Scientist: The starting design is a 75-residue minibinder against a bacterial DUF985 domain-containing protein.

Target: MMQDLIRQLDLRPHPEGGHYRETLRLPPGSDGRSRMTAILFLLGPGERSHWHRVDAAELWLWHAGAPLTLAIADEPPLRLGANVTAGERPQALVPADAWQAAWAEQGWALVSCVVAPGFDFAGFELAPPDWQPRG

Starting binder: SKYLKELVELLIENGVIDPDEKEEVYELAVEMGFSEDFLEQLVNRLKKMSPKERKKTLKKVYNYVMFFKYRIENQ

Backbone model:
């Protein structure tokens, strides 16, 4: 299943973890920064999007598979998924400059990650491999 | 990729990597699958930054590439 998804969606290894493809990059504004970017993002069991932050709001939108755990700063993690009555959210917003991480526990999950203004390395920070917000 | 080669040269020119690391960094970046549009925007923005901001941003790029290396070596 995952290998078929990776092939059919033309996904590449994501440096933070999992597989991705950028699907949208709007033209830049006057400062040369894209106004919005989006990726498809696939995480399998045991894969993580490691702790990182961006200087822009990032919207996670769940599409298919199992629920995905999303941790924002030191808040309790939330669950992205389709089962709203069980407290899963189909989408969640990570505020600008907030540390975020995600991982798949019960199976693969396919999401979109939308960043507005668009993703830019100047405002990006990836934590060291053993770093966590509380320790 | 034209923009990927430019990115690696910027890393060297700004003292972020040694020329000896050029091939390794290039090959890792190819595996990471950066889109051409992303690379073009990144290179163009880097060229317009102040030298201080450019080097700081390039260090973030290098850290990202080395984190990818860490992951594949610890799979």
């Amino acid at each position: 299943m995952m290998q078929d998804l990776i092939r059919q969606l033309d996904l590449r290894p994501h440096p933070e973890g999992g597989h991705y493809r950028e699907t949208l990059r709007l033209p830049p504004g006057s400062d040369g920064r894209s106004r919005m970017t989006a990726i498809l993002f696939l995480l399998g069991p045991g894969e993580r999007s490691h702790w990182h932050r961006v200087d822009a709001a990032e919207l996670w939108l769940w599409h298919a598979g199992a629920p995905l755990t999303l941790a924002i700063a030191d808040e309790p993690p939330l669950r992205l998924g389709a089962n709203v009555t069980a407290g899963e959210r189909p989408q969640a917003l990570v505020p600008a400059d907030a540390w975020q991480a995600a991982w798949a526990e019960q199976g693969w999950a396919l999401v979109s990650c939308v960043v507005a203004p668009g993703f830019d390395f100047a405002g990006f920070e990836l934590a060291p491999p053993d770093w966590q917000p509380r320790g | 990729s034209k923009y990927l080669k430019e990115l690696v040269e910027l890393l060297i020119e700004n003292g972020v990597i040694d020329p000896d690391e050029k091939e390794e960094v290039y090959e890792l970046a190819v595996e990471m699958g950066f889109s051409e549009d992303f690379l073009e925007q990144l290179v163009n923005r880097l060229k317009k930054m102040s030298p201080k901001e450019r080097k700081k941003t390039l260090k973030k790029v290098y850290n990202y590439v080395m984190f990818f290396k860490y992951r594949i070596e610890n799979q």

How does it sit?

Colleague: All structures and binding effects here are assessed by computer, with nothing measured. The binder mainly uses its third and fourth helices. Its Phe38, Leu42, Thr57, Val61 and Tyr64 gather around target Phe121, while Tyr64, Phe67, Phe68 and Arg71 follow the target stretch from Pro13 to Gly17. Polar side chains reach the target's charged Glu22, Arg25 and Asp120. This design is the first template, meaning the best so far, on which each variant is built.

Scientist: Binder Arg71 hydrogen-bonds to the backbone of target His14 and Pro15 and lies against Gly17. What does p.Arg71Lys do?

Colleague: Predicted affinity is about the same, so the template stays. Lysine bonds to the backbone of target Glu16 instead, and one backbone partner may substitute for the others.

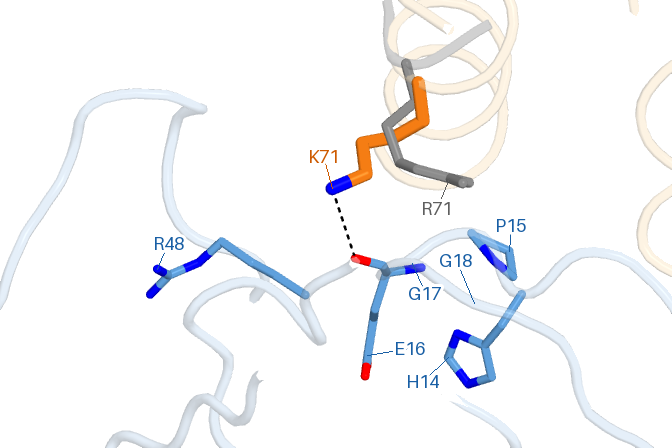
The p.Arg71Lys site beside target His14 to Gly18, with the old side chain gray, the new one orange and target residues blue. Dashes in these pictures mark polar contacts in a single prediction; the discussion ignores those that don't recur across predictions.

Scientist: What about p.Gly33Leu, p.Ser35Met and p.Lys60Leu together? Gly33 grazes target Arg12 and Tyr20, Ser35 hydrogen-bonds to target Glu22, and Lys60 to the backbone of target Ala122 and Phe124.

Colleague: That variant is predicted to bind worse and is dropped. Leu33 meets target Pro13, Met35 target Arg21 and Glu22, and Leu60 target Phe121 and Ala122. These greasy side chains cannot replace the hydrogen bonds, and backbone bonds to target Arg12 and Tyr20 also disappear, which plausibly adds to the cost.

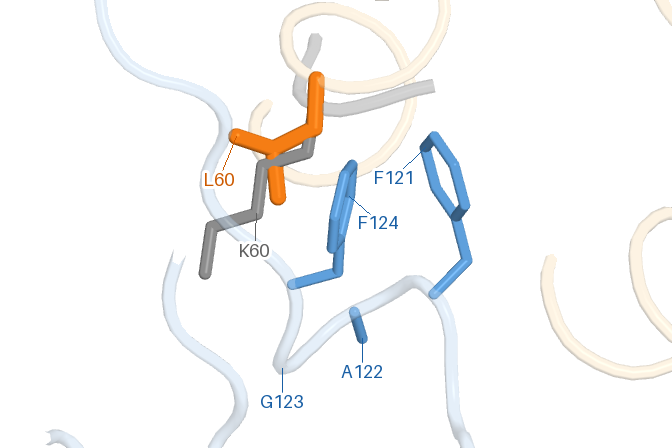
The p.Lys60Leu site with target Phe121, Ala122 and Phe124.

Scientist: Binder Gln41 hydrogen-bonds to target Arg25, Leu42 touches target Phe121, and Arg45 forms a salt bridge with target Asp120. How do p.Gln41Ala, p.Leu42Met and p.Arg45Met fare?

Colleague: Predicted affinity is lower, and the template stands. Met42 still meets target Phe121, but Ala41 and Met45 hardly reach the target. Losing the polar links together may be responsible, though no mutation is isolated.

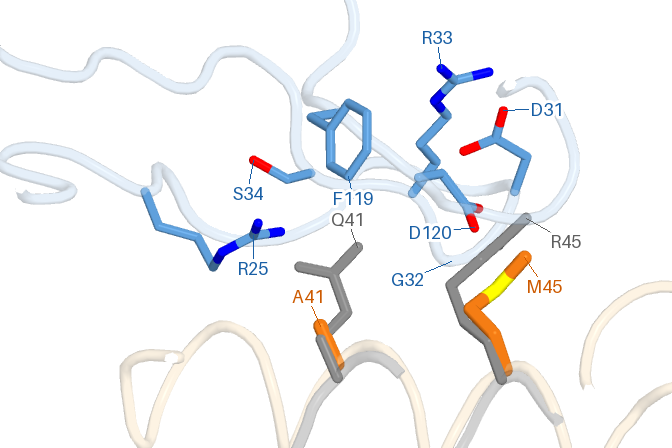
The p.Arg45Met and p.Gln41Ala sites near target Arg25 and Asp120.

Scientist: Take p.Ser35Arg, p.Phe38Glu and p.Gln41Thr. Ser35 bonds to target Glu22 and Gln41 to target Arg25, while Phe38 rests against target Arg25, Phe119 and Phe121.

Colleague: The combination is predicted to bind worse and is set aside. Arg35 makes a salt bridge with target Glu22, but Glu38 brings a negative charge near that same acid, and Thr41 has no stable partner. Repulsion and lost contacts probably outweigh the new bridge.

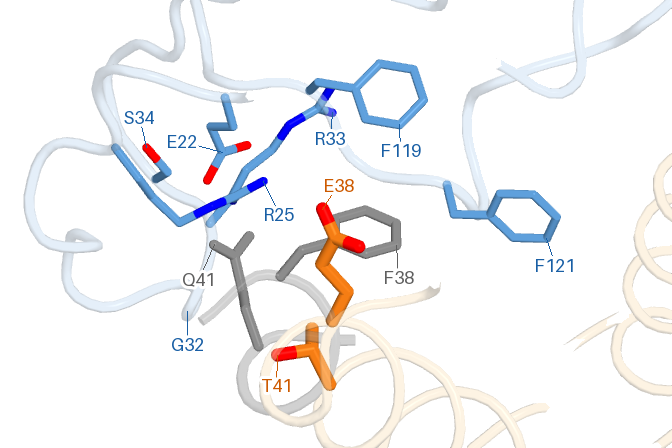
The p.Phe38Glu and p.Gln41Thr sites with target Glu22, Arg25 and Phe121.

Scientist: And p.Val61Ile with p.Phe68Met? Val61 touches target Phe121, and Phe68 covers target Pro13 and Pro15.

Colleague: Predicted affinity is essentially unchanged, and the template stays. Both replacements keep those partners, as suits one hydrophobic side chain replacing another, though opposing effects could also cancel.

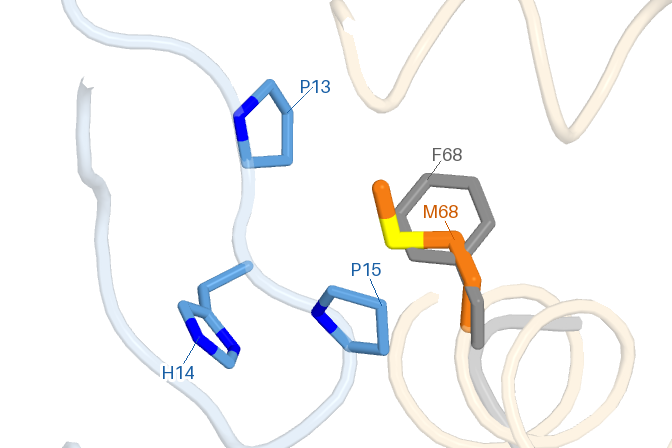
The p.Phe68Met site with target Pro13, His14 and Pro15.

Scientist: Binder Tyr64 spans target Pro15, Glu16, Phe121 and Phe124. What happens when p.Tyr64Phe removes its hydroxyl?

Colleague: It is predicted to bind about equally well, so tyrosine remains. Phe64 keeps target Pro15, Phe121 and Phe124 and trades Glu16 for His14. The ring seems to do most of the work in this template.

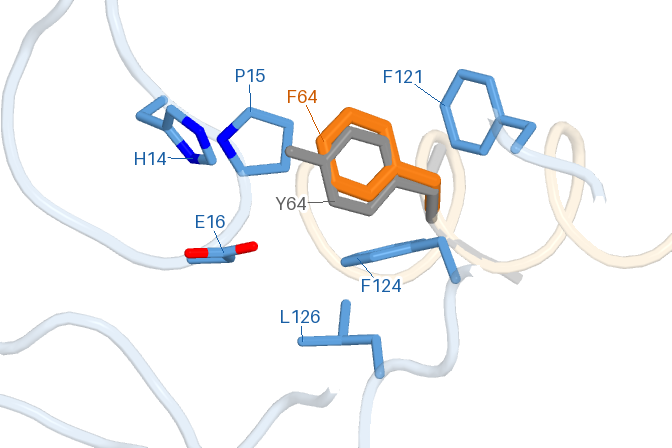
The p.Tyr64Phe site among target Pro15, Phe121 and Phe124.

Scientist: Consider p.Phe38Ala, p.Leu42Glu and p.Phe67Leu. Phe38 and Leu42 both contact target Phe121, and Phe67 reaches target Glu16, His50, Leu126 and Pro129.

Colleague: Predicted affinity is higher, and this becomes the template. Glu42 lies against target Asp120 and Phe121 and hydrogen-bonds to the latter's backbone. Ala38 retains only target Arg25, Leu67 shifts to target Pro15, and binder Phe34 now meets target Phe121. Glutamate may help by offering both a carbon stem for packing and a polar tip, but the gain belongs to the three mutations jointly.

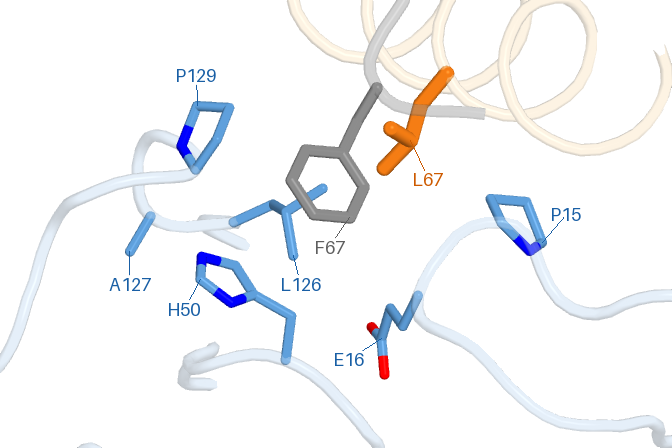
The p.Phe67Leu site with target Pro15, His50, Leu126 and Pro129.

Scientist: Binder Phe68 still covers target Pro13 and Pro15. What does p.Phe68Met do alone on this template?

Colleague: Predicted affinity is far lower, so phenylalanine stays. Methionine touches both prolines, yet binder Glu42 loses its backbone hydrogen bond and Thr57 loses target Phe121. Local contacts don't explain the drop; the binder may settle differently. The same mutation was tolerated alongside p.Val61Ile in the starting design, so context appears to matter.

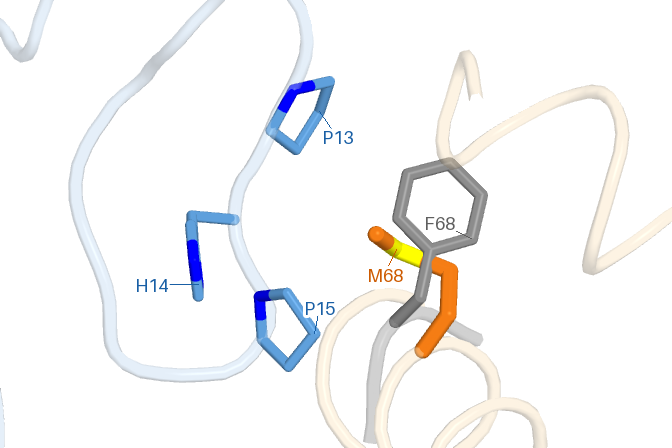
The p.Phe68Met site beside target Pro13 and Pro15.

Scientist: Binder Thr57 sits against target Phe121 and Ala122. How about p.Thr57Tyr?

Colleague: That variant is predicted to bind much worse and is discarded. Tyr57 keeps only target Ala122, binder Lys60 loses its bond to that residue's backbone, and Glu42 leaves target Asp120. The bulky ring probably disturbs the fit of its neighbours.

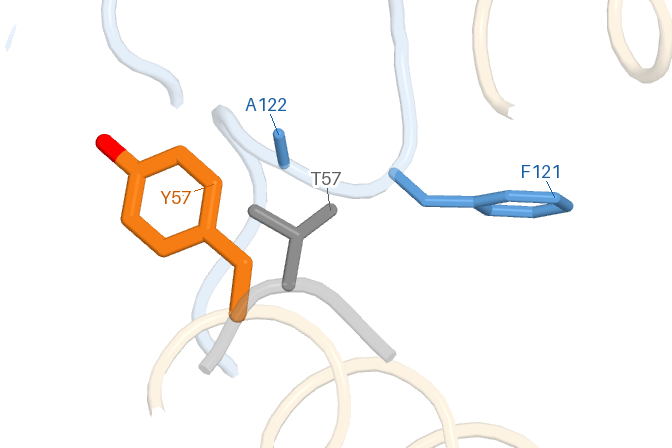
The p.Thr57Tyr site with target Phe121 and Ala122.

Scientist: Binder Ser35 now only brushes target Glu22. What comes of p.Ser35Arg by itself?

Colleague: It is predicted to bind better and joins the template. Arginine lies along target Glu22 and forms a salt bridge, the likely source of the gain. Binder Asp37 also meets target Arg25, although it approaches the like-charged Glu22. A useful mutation can thus turn up in a losing combination, as this one did earlier.

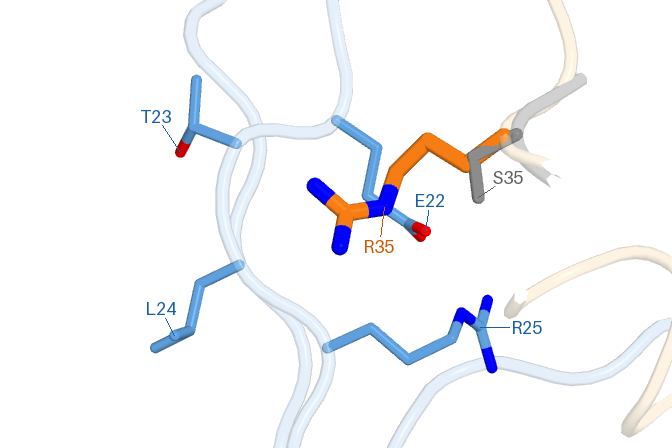
The p.Ser35Arg site with target Glu22 and Arg25.

Scientist: Suppose p.Glu42Phe, p.Val61Met and p.Phe68Ile come together. Glu42 bonds to the backbone of target Phe121, Val61 touches that residue, and Phe68 covers target Pro13 and Pro15.

Colleague: Predicted affinity is much lower, and none is kept. Phe42 and Met61 both contact target Phe121, but position 42 loses its hydrogen bond and Ile68 misses target Pro13. Binder Tyr64 also loses its bond to target His14. Any of these losses could contribute.

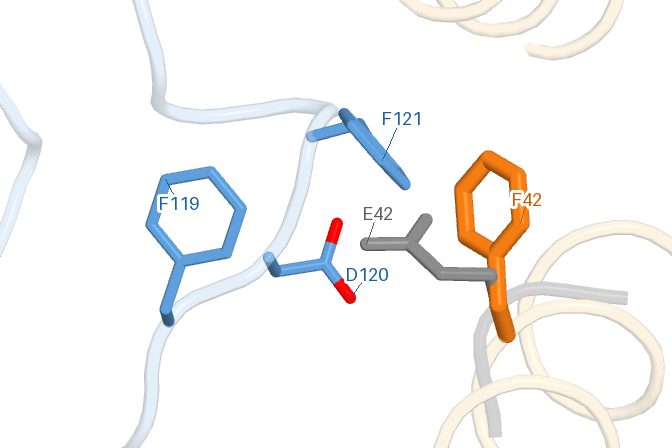
The p.Glu42Phe site with target Phe119, Asp120 and Phe121.

Scientist: What about pairing p.Thr57Tyr with p.Tyr64Phe? Thr57 touches target Phe121 and Ala122, and Tyr64 here hydrogen-bonds to target His14 besides making its ring contacts.

Colleague: The pair is predicted to bind worse, leaving the template as it is. Tyr57 adds target Asp120 and Phe64 adds target Phe119, but the His14 bond is gone. Binder Glu42 again loses target Asp120, which suggests that tyrosine at 57 unsettles this patch.

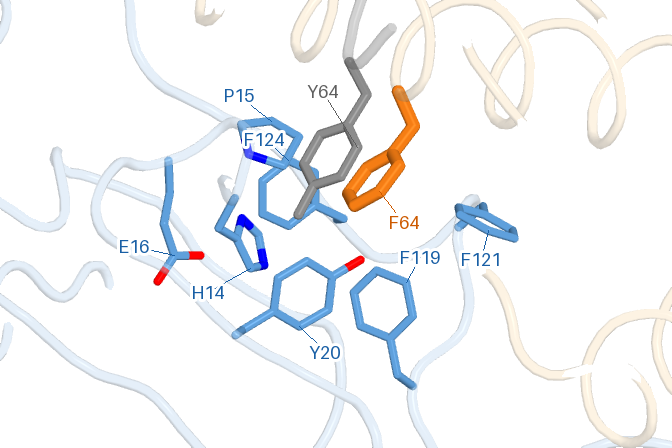
The p.Tyr64Phe site with target His14, Pro15, Phe119 and Phe121.

Scientist: Binder Arg45 bridges to target Asp120 but lies against target Gly32 and the positive Arg33, while Val61 touches target Phe121. What do p.Arg45His and p.Val61Ile give?

Colleague: Higher predicted affinity, so both enter the template. His45 only skims target Asp120 and Ala122, and Ile61 stays on target Phe121. Relief of repulsion may repay the lost salt bridge, or isoleucine may fill the space more snugly; their shares cannot be separated.

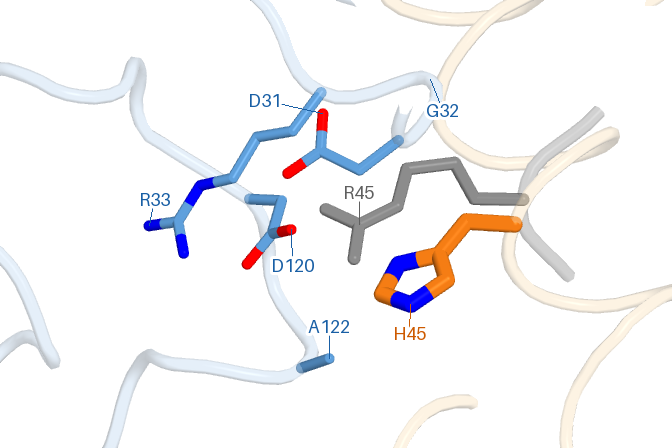
The p.Arg45His site with target Gly32, Arg33, Asp120 and Ala122.

Scientist: Binder Arg71 now bonds to the backbone of target His14 and Gly18 and touches Pro15 and Gly17. How does p.Arg71Asn compare?

Colleague: Predicted affinity holds about level, and arginine stays. Asparagine keeps the target His14 bond, and binder Tyr64 gains one to target Glu16. As with lysine, another hydrogen-bond donor seems sufficient, here even without a charge.

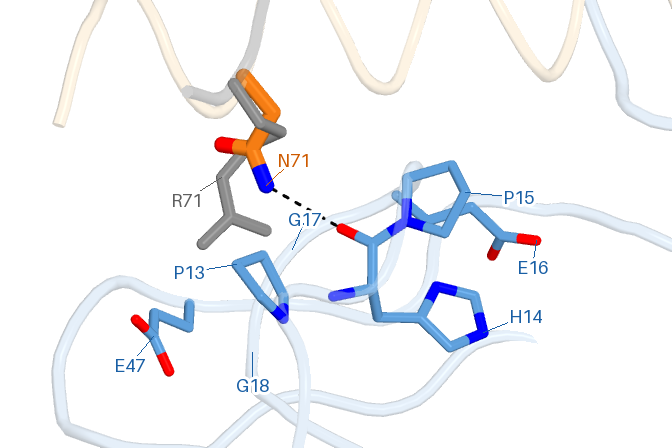
The p.Arg71Asn site along target Pro13 to Gly18.

Scientist: And p.Asp37Glu, p.Glu42Arg and p.Leu67Gln? Asp37 touches target Arg25, Glu42 target Asp120 and Phe121, and Leu67 target Pro15.

Colleague: This variant is predicted to bind far worse and is dropped. Arg42 still touches target Phe121 but lacks the backbone bond and sits near the positive target Arg25. Glu37 and Gln67 make only glancing contact. Repulsion and weaker packing are both plausible causes.

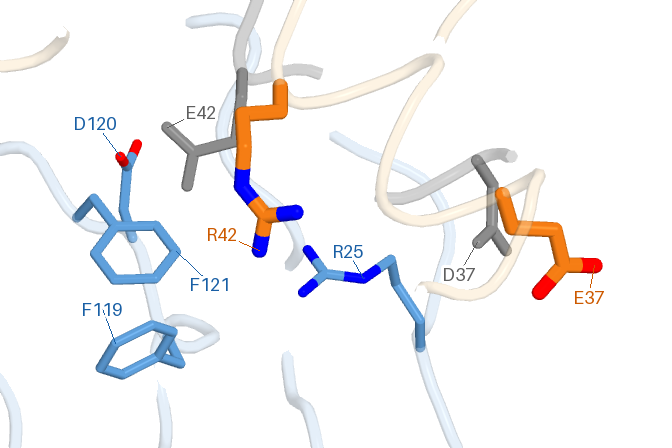
The p.Glu42Arg and p.Asp37Glu sites with target Arg25, Asp120 and Phe121.

Scientist: The backbone of binder Glu31 bonds to target Arg12, Glu42 holds target Phe121, and Gln75 grazes target Pro13. What follows from p.Glu31Asp, p.Glu42Tyr and p.Gln75Met?

Colleague: Predicted affinity is lower, so the template is unchanged. Tyr42 bonds to target Arg25 and meets Phe119 and Phe121, and Met75 settles on target Pro13. However, binder Asp31 loses the Arg12 bond, and neither position 42 nor Lys60 now bonds to the backbone of target Phe121. The new contacts apparently fail to compensate.

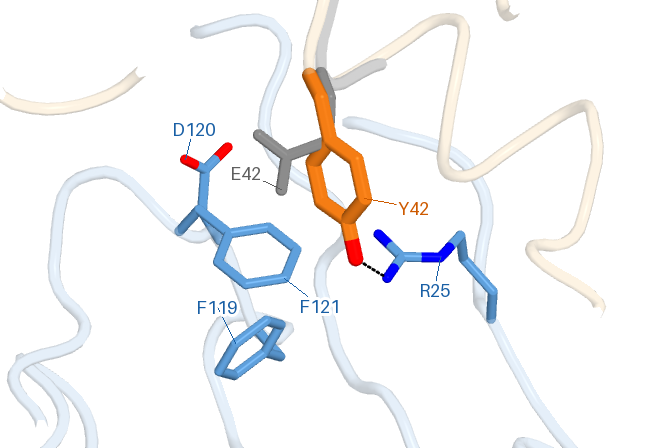
The p.Glu42Tyr site with target Arg25, Phe119 and Phe121.

Scientist: Binder Phe34 touches target Phe121, and Arg71 bonds to target His14 and Gly18. How do p.Phe34Leu and p.Arg71Gln fare?

Colleague: Together they are predicted to bind worse, and neither is kept. Leu34 leaves target Phe121 and scarcely reaches Tyr20, while Gln71 bonds to the backbone of target Pro15. Since position 71 tolerates other donors, losing the ring at 34 is the likelier cause, though it isn't isolated.

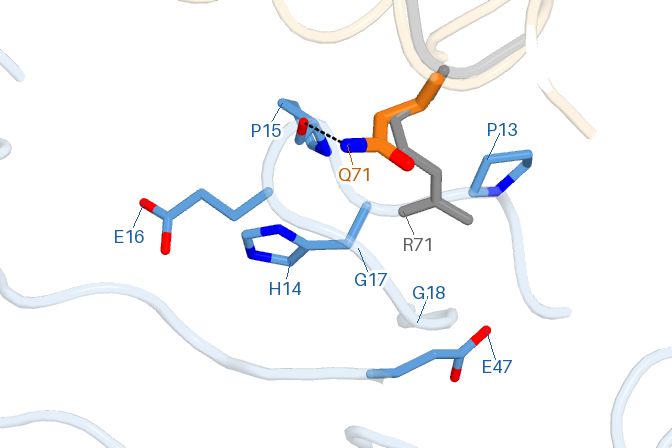
The p.Arg71Gln site with target His14, Pro15 and Gly18.

Scientist: Take p.Asp37Glu, p.Tyr64Arg and p.Phe68Trp. Asp37 meets target Arg25, Tyr64 spans target His14, Pro15, Phe121 and Phe124, and Phe68 covers target Pro13 and Pro15.

Colleague: Predicted affinity is far lower, and the template stands. The binder cannot be placed reliably, so its new contacts are unknown. A charge in the hydrophobic centre and a larger ring at the prolines could both disrupt the fit, but that is conjecture.

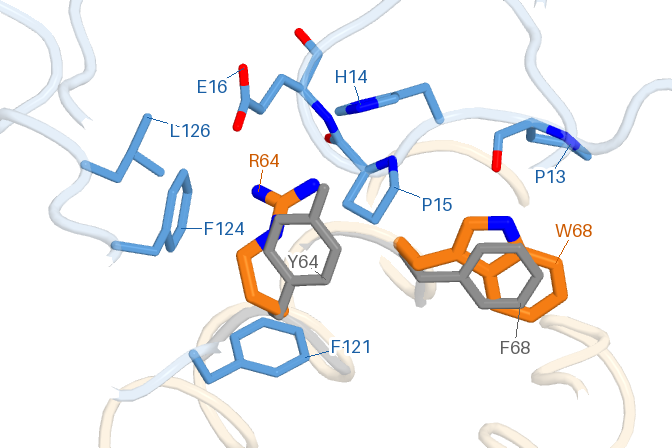
The p.Tyr64Arg and p.Phe68Trp sites, with the variant overlaid on the template's pose, near target Pro13, Pro15, Phe121 and Phe124.

Scientist: What about p.Glu42Leu, p.Ile61Phe and p.Leu67Phe? Glu42 and Ile61 contact target Phe121, and Leu67 contacts target Pro15.

Colleague: The variant is predicted to bind much worse and is not adopted. All three keep those partners, and Phe67 adds target His50, Leu126 and Pro129. Yet binder positions 42 and 60 lose their bonds to the backbone of target Phe121, and Glu31 loses target Arg12. Extra hydrophobic contact seems a poor exchange for those bonds.

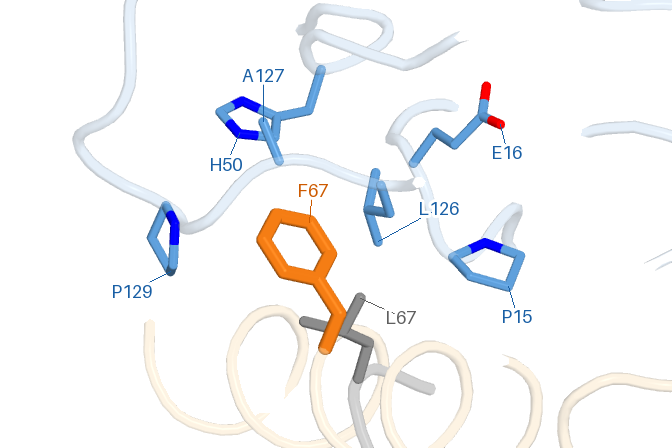
The p.Leu67Phe site with target Pro15, His50, Leu126 and Pro129.

Scientist: Which design comes out best overall?

Colleague: The template carrying p.Ser35Arg, p.Phe38Ala, p.Leu42Glu, p.Arg45His, p.Val61Ile and p.Phe67Leu, whose predicted affinity is far higher than the starting design's. Its interface is modelled with confidence.

Final binder: SKYLKELVELLIENGVIDPDEKEEVYELAVEMGFREDALEQEVNHLKKMSPKERKKTLKKIYNYVMLFKYRIENQ

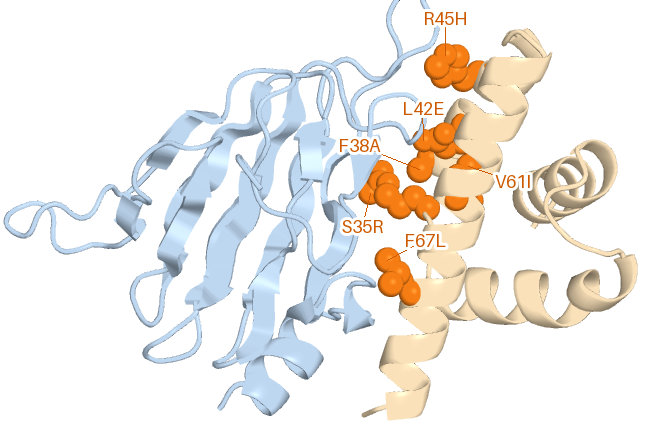
The final complex, with the target pale blue, the binder pale orange and side chains that differ from the start as orange spheres.

Scientist: So what does this target want from a binder?

Colleague: The predictions favor a close hydrophobic fit on two patches. Binder Phe34, Thr57 and Ile61 surround target Phe121, while Leu67, Phe68 and Ile72 cover the patch formed by target Pro13 and Pro15. An aromatic ring at binder position 64 joins the two, and phenylalanine is the safest choice at 68.

They also favor hydrogen bonds to the target's backbone: from binder Glu42 and Lys60 around target Phe121, and from a donor at binder position 71, where lysine and asparagine each roughly match arginine. At the edge, binder Arg35 pairs with target Glu22, the one gain traceable to a single mutation.

They disfavor tyrosine at binder position 57 and, on evidence from combined mutations, replacing Glu42 or Lys60, shrinking Phe34, or placing an acid at 38 near target Glu22 or a base at 42 near target Arg25. Above all, they argue against adding hydrophobic bulk at the expense of the backbone hydrogen bonds.